# Edit by edit: a minibinder for a SocA-like Panacea domain protein

The target is the antitoxin SocA-like Panacea domain-containing protein from *Helicobacter didelphidarum*; the sequence shown may be one domain of it.

Target: MLKKVEKILKERKTMRAYEVARYFLFLAEENDELITKLKMQKLLYYAQAYSMYYLKTPLFDDKIHAWKLGPVVTNVYHTLEHDSNNILLYSVLKDFDTDMFSEEQKAIIRMCWKDYGKYTSSYLVSLTHNEESYKKHYKENCNNVIPLHDITKSLEKRDVKYIENVERQLNYANN

Starting binder, a 73-residue minibinder: SDQEEADQQGIAFLRFIAKQDPSELSKTLILEDSEQLLKRKPSEEKKKQVEGVLALAQFPKEVRILLARVAAS

Folding the sequences together gives this model.
Amino acid sequence: MLKKVEKILKERKTMRAYEVARYFLFLAEENDELITKLKMQKLLYYAQAYSMYYLKTPLFDDKIHAWKLGPVVTNVYHTLEHDSNNILLYSVLKDFDTDMFSEEQKAIIRMCWKDYGKYTSSYLVSLTHNEESYKKHYKENCNNVIPLHDITKSLEKRDVKYIENVERQLNYANN
Amino acid sequence: SDQEEADQQGIAFLRFIAKQDPSELSKTLILEDSEQLLKRKPSEEKKKQVEGVLALAQFPKEVRILLARVAAS
Repeated sequence: MLKKVEKILKERKTMRAYEVARYFLFLAEENDELITKLKMQKLLYYAQAYSMYYLKTPLFDDKIHAWKLGPVVTNVYHTLEHDSNNILLYSVLKDFDTDMFSEEQKAIIRMCWKDYGKYTSSYLVSLTHNEESYKKHYKENCNNVIPLHDITKSLEKRDVKYIENVERQLNYANN
Repeated sequence: SDQEEADQQGIAFLRFIAKQDPSELSKTLILEDSEQLLKRKPSEEKKKQVEGVLALAQFPKEVRILLARVAAS
């Protein structure tokens, strides 16, 4: 009985976004890669989008806001702003344990890393600038929340049209 | 490979923003991405591409030399 209850509670657990960020940093260390603060914010956006789309539940309970350089998990931004380095230090992983995540949460984070972890920070900014969820809520000098419902819808709609637009812009830049 | 394609997409986007009149914010993005691209998997082609981006964005020669050293190490 206790193990069943523990399993049910673990499967319903939402995370703090900072712990999801530490998981991404753990994946970066596994691959001998660096992550900037800016890139981390985009990965957190897509991880939440993937969790809402595939699991029908948020990965973390922290809010996402629309800022000039794309979506930002403001709680993570404020936690990290005291470190002057733009590249996140692996010392952030001290005492980090991936076993705090369910297998479904791990799969979401690893899938997001596979799909978006390959991109540069500025390219991820460009991708998130073209998300309908961001465009709907971004206003200069505002701090608007991006609702989870819009994040889910934005992911559902972006497949073909967004890719075509990005490819068109990249072809222009290479010429 | 997927990673090589993503790196080329990243470099192309950096060239696009460098051809604009880049703000200080855009220059910061160019520096951060250039460092990551050169550290991930350096090559002579990638070094030349990144150097071209930095020149388009009008970075000082000292900055361009510093980033080339990062790629050589």

The structures here are computed, and each change in binding was judged by how a structure prediction model scored the interface, not by a laboratory measurement.

## 1. D33Q/K39N

What happens when two charged residues on the binder's helix 2 become neutral amides, D33 as glutamine and K39 as asparagine? The mutant ranks worse than the starting design, which remains the running best. Neither version is placed confidently on the target, so there are no reliable contacts to compare. Both edits remove a charge, which may matter, but the pair cannot show which one does the harm.

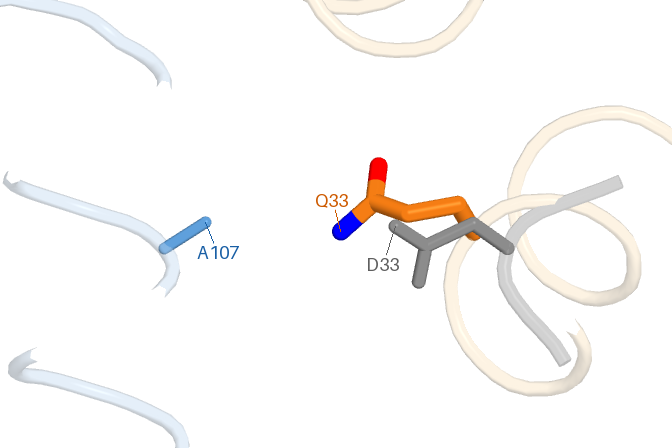
D33Q/K39N, with the old side chains in gray, the new ones in orange and target residue A107 in blue. Only one of the repeated predictions is pictured each time, with dashes for its possible hydrogen bonds; the discussion ignores those that don't recur across predictions.

## 2. D33Y

Suppose D33 on helix 2 changes alone, from a small acid to tyrosine, a large aromatic with a hydroxyl group? The modelled interface deteriorates, and the start is kept. The model still settles on no dependable pose for either version. Tyrosine differs from aspartate in both size and charge, so either could plausibly be the problem.

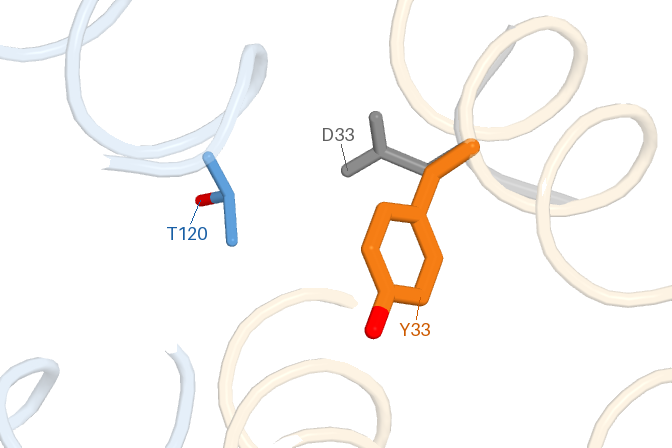
D33Y, shown near target residue T120.

## 3. L25F

Would phenylalanine serve better than leucine at position 25, near the start of helix 2? Both are greasy, but phenylalanine is bulkier, flat and aromatic. The mutant comes out behind in the prediction, so L25 stays. With no trustworthy placement before or after, contacts cannot explain the result; the added bulk is one possible cause.

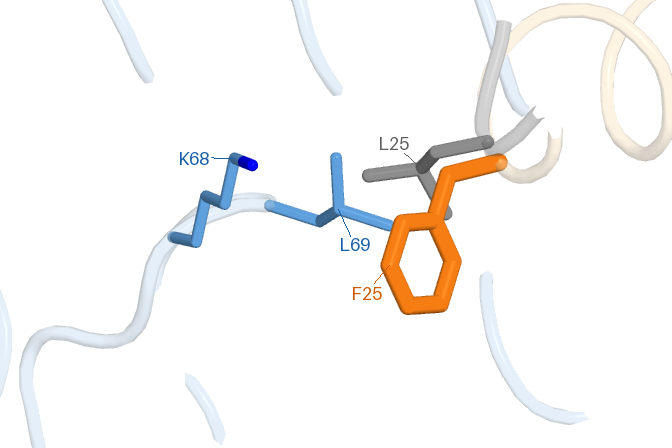
L25F, shown with target residues K68 and L69.

## 4. D33E

What if position 33 keeps its negative charge but gains length, with glutamate in place of aspartate? By the model, this mutant is less likely to bind than the running best, still the starting design. No contacts can be read with confidence on either side of the edit. Since the charge is unchanged, the result suggests that charge alone is not enough here and that the shorter side chain may suit the site better.

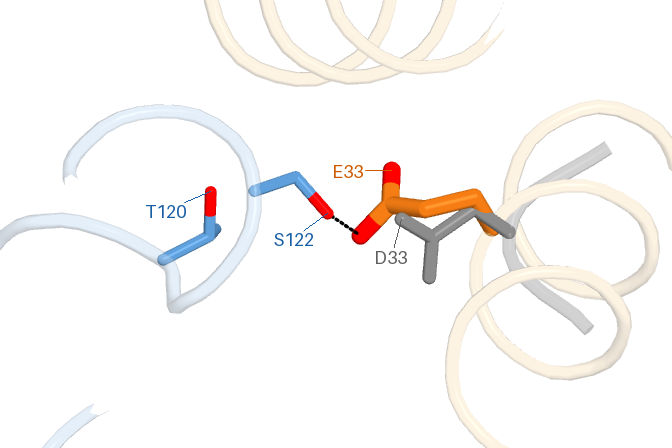
D33E, shown with target residues T120 and S122.

## 5. D33T/L37I

Could a short, neutral threonine replace D33 while L37, one helical turn further along, becomes the similarly greasy isoleucine? The mutant ranks worse, and neither edit is carried forward. The pose remains uncertain with or without them. Threonine is small but has no charge, so losing the acid may be part of the cause, though L37I could contribute too.

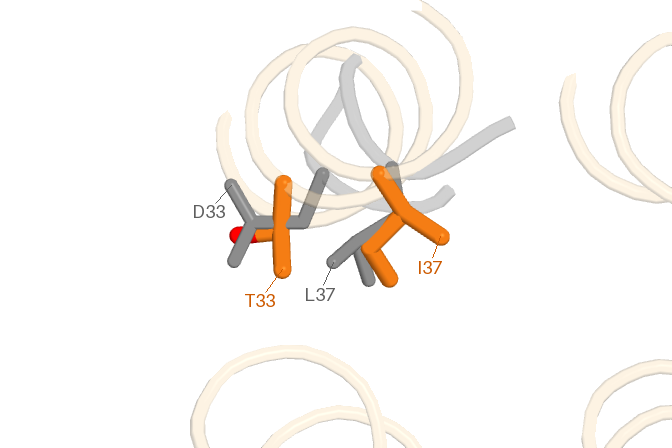
D33T/L37I, where no target residue is close enough to be drawn.

## 6. D33H

How does histidine do at position 33, with a ring that can hydrogen-bond but lacks aspartate's negative charge? The prediction again falls behind the running best, and D33 is retained. Nothing firm can be said about its contacts, because neither model has a reliable pose. Histidine is both larger than aspartate and without its acid group, and either difference could count against it.

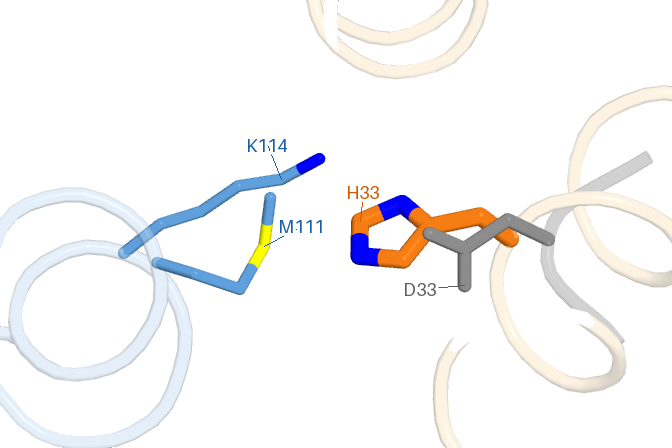
D33H, shown with target residues M111 and K114.

## 7. E32K

What if the neighbouring acid, E32 on helix 2, is reversed to a positively charged lysine? The modelled interface gets worse, and E32 stays in the running best. The binder's placement is unsettled in both versions, so no lost contact can be named. The reversal of charge is the plainest candidate for the cause.

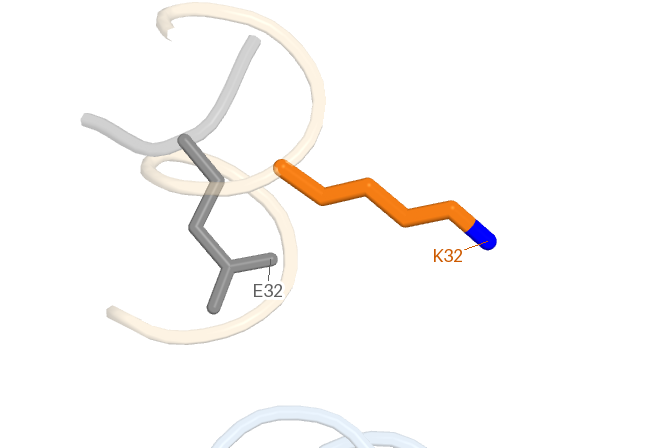
E32K, where no target residue is close enough to be drawn.

## 8. A6L

Does helix 1 gain from more greasy surface, with the small A6 enlarged to leucine? The mutant ranks below the running best, which is still the starting design. As before, there is no dependable pose from which to read contacts. Leucine needs more room than alanine, so crowding is a reasonable but unproven explanation.

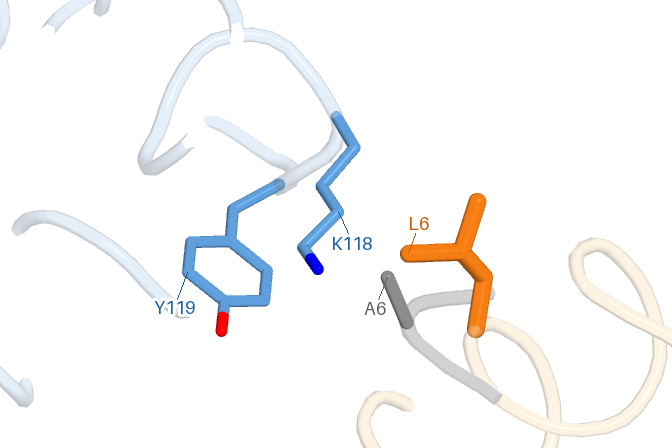
A6L, shown with target residues K118 and Y119.

## 9. E35K

What does reversing the charge at E35, on helix 2, from glutamate to lysine do? The mutant comes out ahead in the prediction, and E35K is carried forward as part of the new running best. The model now also offers a confident pose, in which K35 hydrogen-bonds to the target's N85 and rests against it. Lysine's positive charge may suit this spot better than glutamate's negative one, but a single contact with a neutral residue does not fully explain why the whole pose becomes clear.

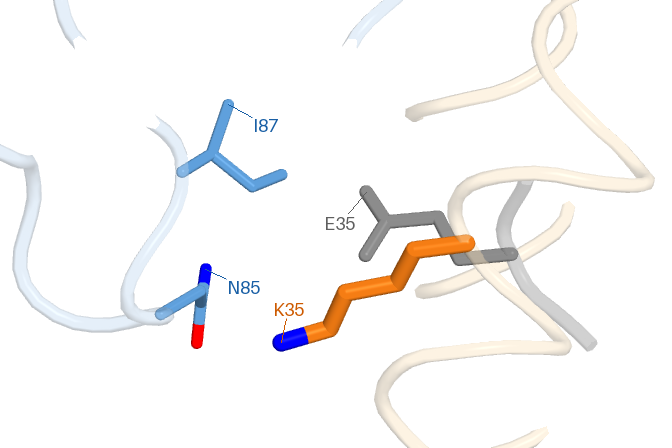
E35K, shown with target residues N85 and I87.

## 10. L29F/K35H

Starting now from the design with K35, what if L29 becomes phenylalanine and K35 becomes histidine, both on helix 2? The mutant ranks far worse, and both residues are restored. In the running best, L29 lies against the target's S122 while K35 holds N85; the mutant has no confident pose in which to find replacements. Histidine is shorter than lysine and may not reach as far, but the two edits came together, so the loss cannot be assigned.

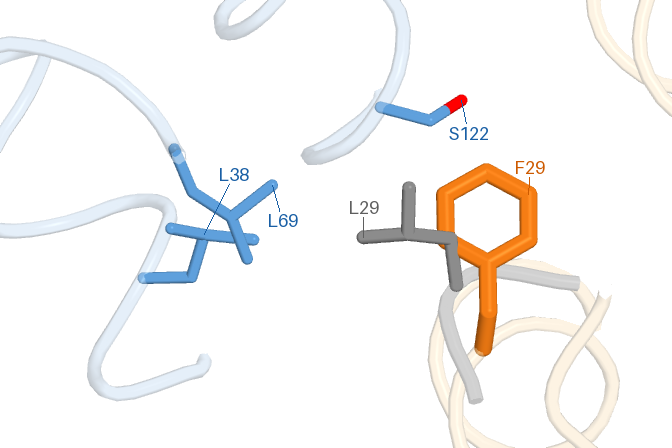
L29F, shown with target residues L38, L69 and S122.

## 11. E32R/K39L

What if E32 turns into a positive arginine while K39 gives up its charge for a greasy leucine? By the model, this mutant is much less likely to bind, and the running best is unchanged. Before the edits, E32 hydrogen-bonds to the target's N86 and K39 packs against L34. Afterwards neither contact can be confirmed. Reversing the charge at position 32 also ranked worse as E32K, which makes it a suspect, but K39L is not tested separately.

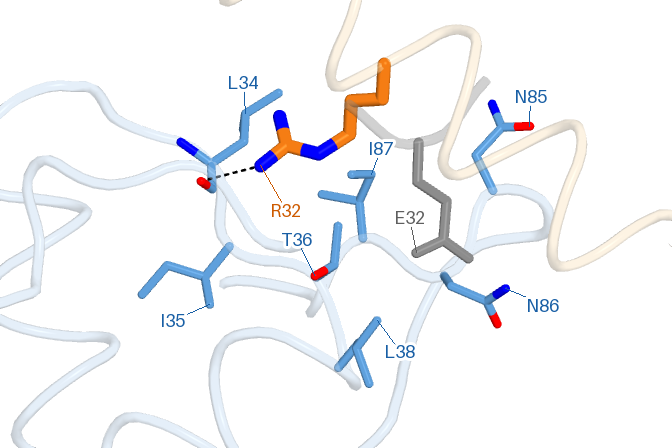
E32R, shown with target residues L34, I35, T36, L38, N85, N86 and I87.

## 12. L29K/K35Y

Can position 29 take a charged lysine if position 35 takes a tyrosine? The modelled interface deteriorates sharply, so L29 and K35 both stay. The running best has L29 against S122 and K35 bonded to N85, and the mutant's pose is too uncertain to show either. Lysine puts a charge where a greasy side chain had been, which may be costly, but K35Y is an equally possible source of the drop.

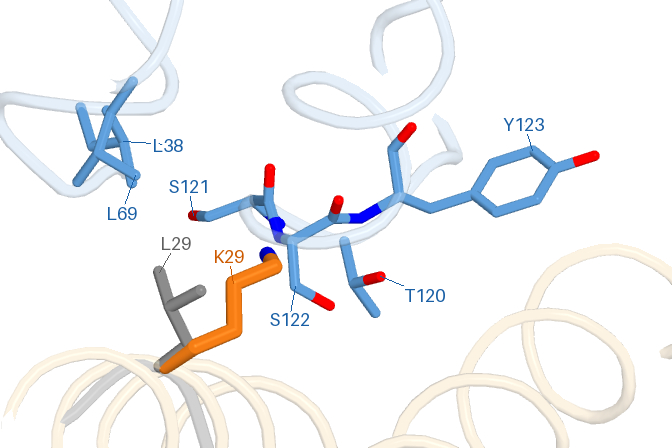
L29K, shown with target residues L38, L69, T120, S121, S122 and Y123.

## 13. Q3H/L37A

What follows from changing Q3 to histidine on helix 1 and trimming L37 to alanine on helix 2? The mutant falls far behind the running best, and neither edit is kept. Q3's side chain had been hydrogen-bonded to the backbone of the target's K118 and packed on that residue, while L37 had covered T120. No reliable pose remains to show what survives. Alanine offers much less surface than leucine, a likely handicap, though Q3H may share the blame.

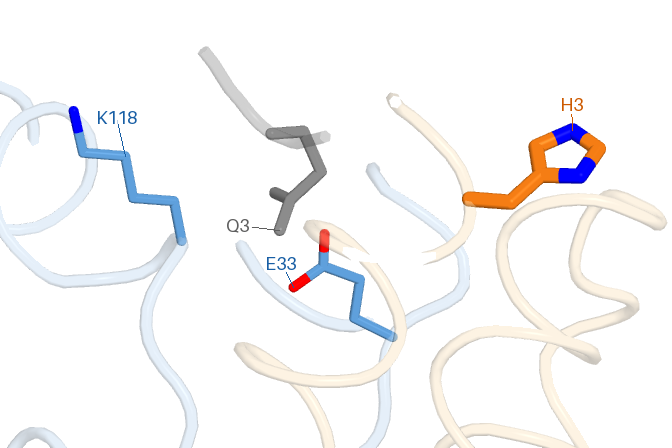
Q3H, shown with target residues E33 and K118.

## 14. D33E

With a confident pose to build on, how does the longer acid fare at position 33? It ranks far worse, and D33 remains in the running best. There, D33 hydrogen-bonds to T120 and S122 and to the backbone of S121 and S122, and it packs on T120 and S122. With glutamate, the model loses its confident pose. The charge is the same, so the extra length is the likely reason this compact set of contacts is not kept.

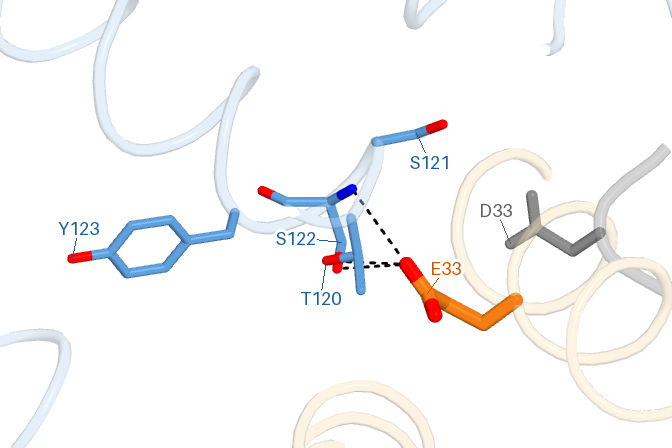
D33E, shown with target residues T120, S121, S122 and Y123.

## 15. Q36E

What if Q36, on helix 2, swaps its neutral amide for the acid of glutamate, at nearly the same size? The prediction drops steeply, and Q36 is kept. Its hydrogen bond to the target's S121 is no longer seen with any confidence. Because the two side chains are so alike in size, the added negative charge is the likeliest cause.

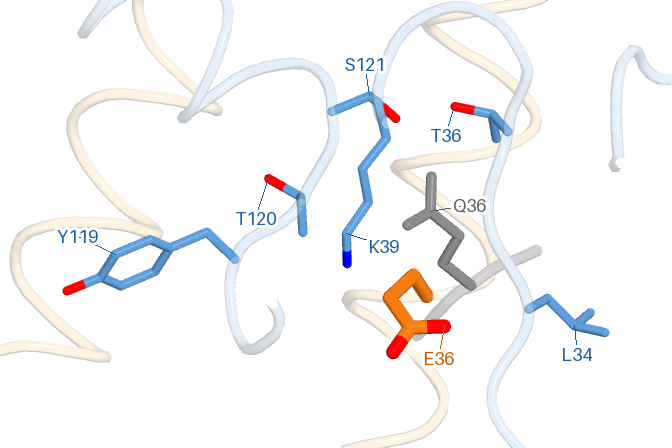
Q36E, shown with target residues L34, T36, K39, Y119, T120 and S121.

## 16. L14Q

Does a polar glutamine work in place of the greasy L14 on helix 1? The mutant is far less likely to bind, by the model, so L14 stays. Yet L14 makes only slight contact with the target's S122, too little to account for so large a drop. The loss of greasy character may matter in some other way, but the contacts do not show how.

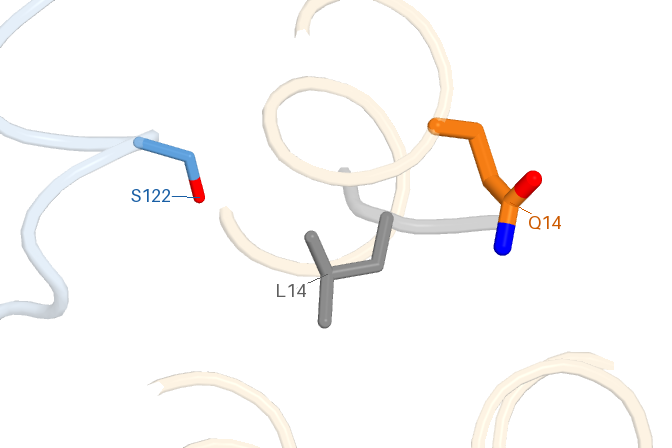
L14Q, shown with target residue S122.

## 17. F13Q

And what does the same polar side chain do one position earlier, replacing the aromatic F13 on helix 1? The modelled interface improves greatly, and F13Q joins E35K in the running best. F13 had packed on S122, Y123 and S126; Q13 keeps the first two and gives up S126. On helix 2, D33 now also packs on S121, while Q36 trades its bond to S121 for one to the backbone of Y119. A polar side chain may simply suit these hydroxyl-bearing neighbours better than a greasy ring.

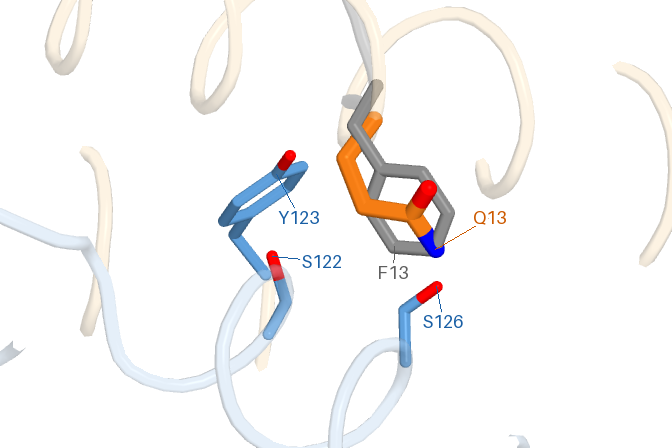
F13Q, shown with target residues S122, Y123 and S126.

## 18. G10N/L14A

What if G10, which has no side chain, gains the amide of asparagine while L14 shrinks to alanine, both on helix 1? The mutant ranks better than the running best, and both edits are kept. G10 had only grazed T120 and Y123. N10 hydrogen-bonds to T120 and to the backbone of K118 and T120, and packs on Y119 and T120. A14 still only just meets S122. Q36 returns to S121, bonding its side chain and backbone, and packs on T120; its link to Y119 and D33's packing on S121 are gone. The new amide is the likelier source of the gain, though L14A was not tried alone.

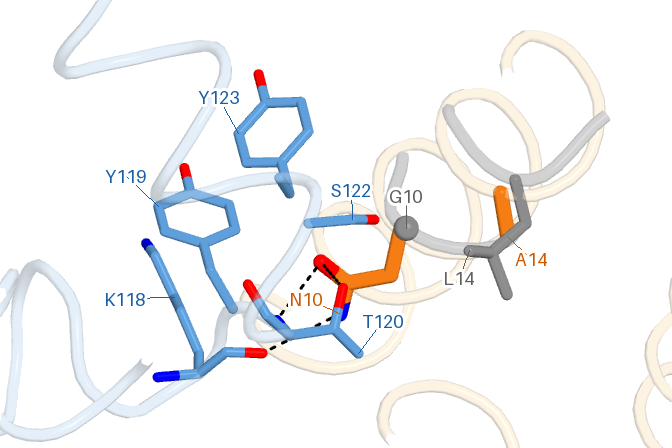
G10N/L14A, shown with target residues K118, Y119, T120, S122 and Y123.

## The best design

The overall best is this last mutant, carrying E35K, F13Q, G10N and L14A. It ranks far better than the starting design, with a confidently predicted interface.

Final binder: SDQEEADQQNIAQARFIAKQDPSELSKTLILEDSKQLLKRKPSEEKKKQVEGVLALAQFPKEVRILLARVAAS

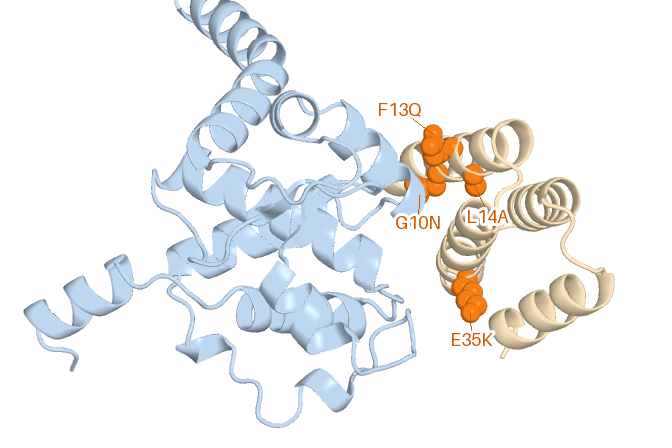
The whole final complex, with the target in pale blue, the binder in pale orange and the side chains that differ from the start as orange spheres.

## What this target wants from a binder

The predictions favor two helices gripping the target's stretch from G117 to Y123, with helix 2 also reaching D32 to T36, L69 and N86.

Position 33 gives the clearest lesson: keep a short acid. Every replacement tried there ranked worse, including glutamate, and in the final pose D33 bonds to S122 and to the backbone of S121 and S122. Position 36 favors a neutral amide, which bonds to S121, over an acid.

On helix 1, the predictions favor polar side chains facing the loop and the residues after it: glutamine at 13, and probably asparagine at 10. Q3 and Q9 also bond there, to K118 and Y123, though Q9 was never varied and Q3 only alongside L37. Keep A6 small. At 14, avoid glutamine; alanine is tolerated alongside G10N.

On helix 2, keep an acid at 32, near N86, and leucine at 25, against L69. A greasy side chain at 37, over T120, and at 29 looks sensible, but those positions changed only in pairs. Lysine at 35 is favored over glutamate, although its N85 contact is not among those of the final pose. K39 and R40 form salt bridges with D32 and E33, so positive charge seems fitting there; K39 was changed only in pairs, and R40 not at all.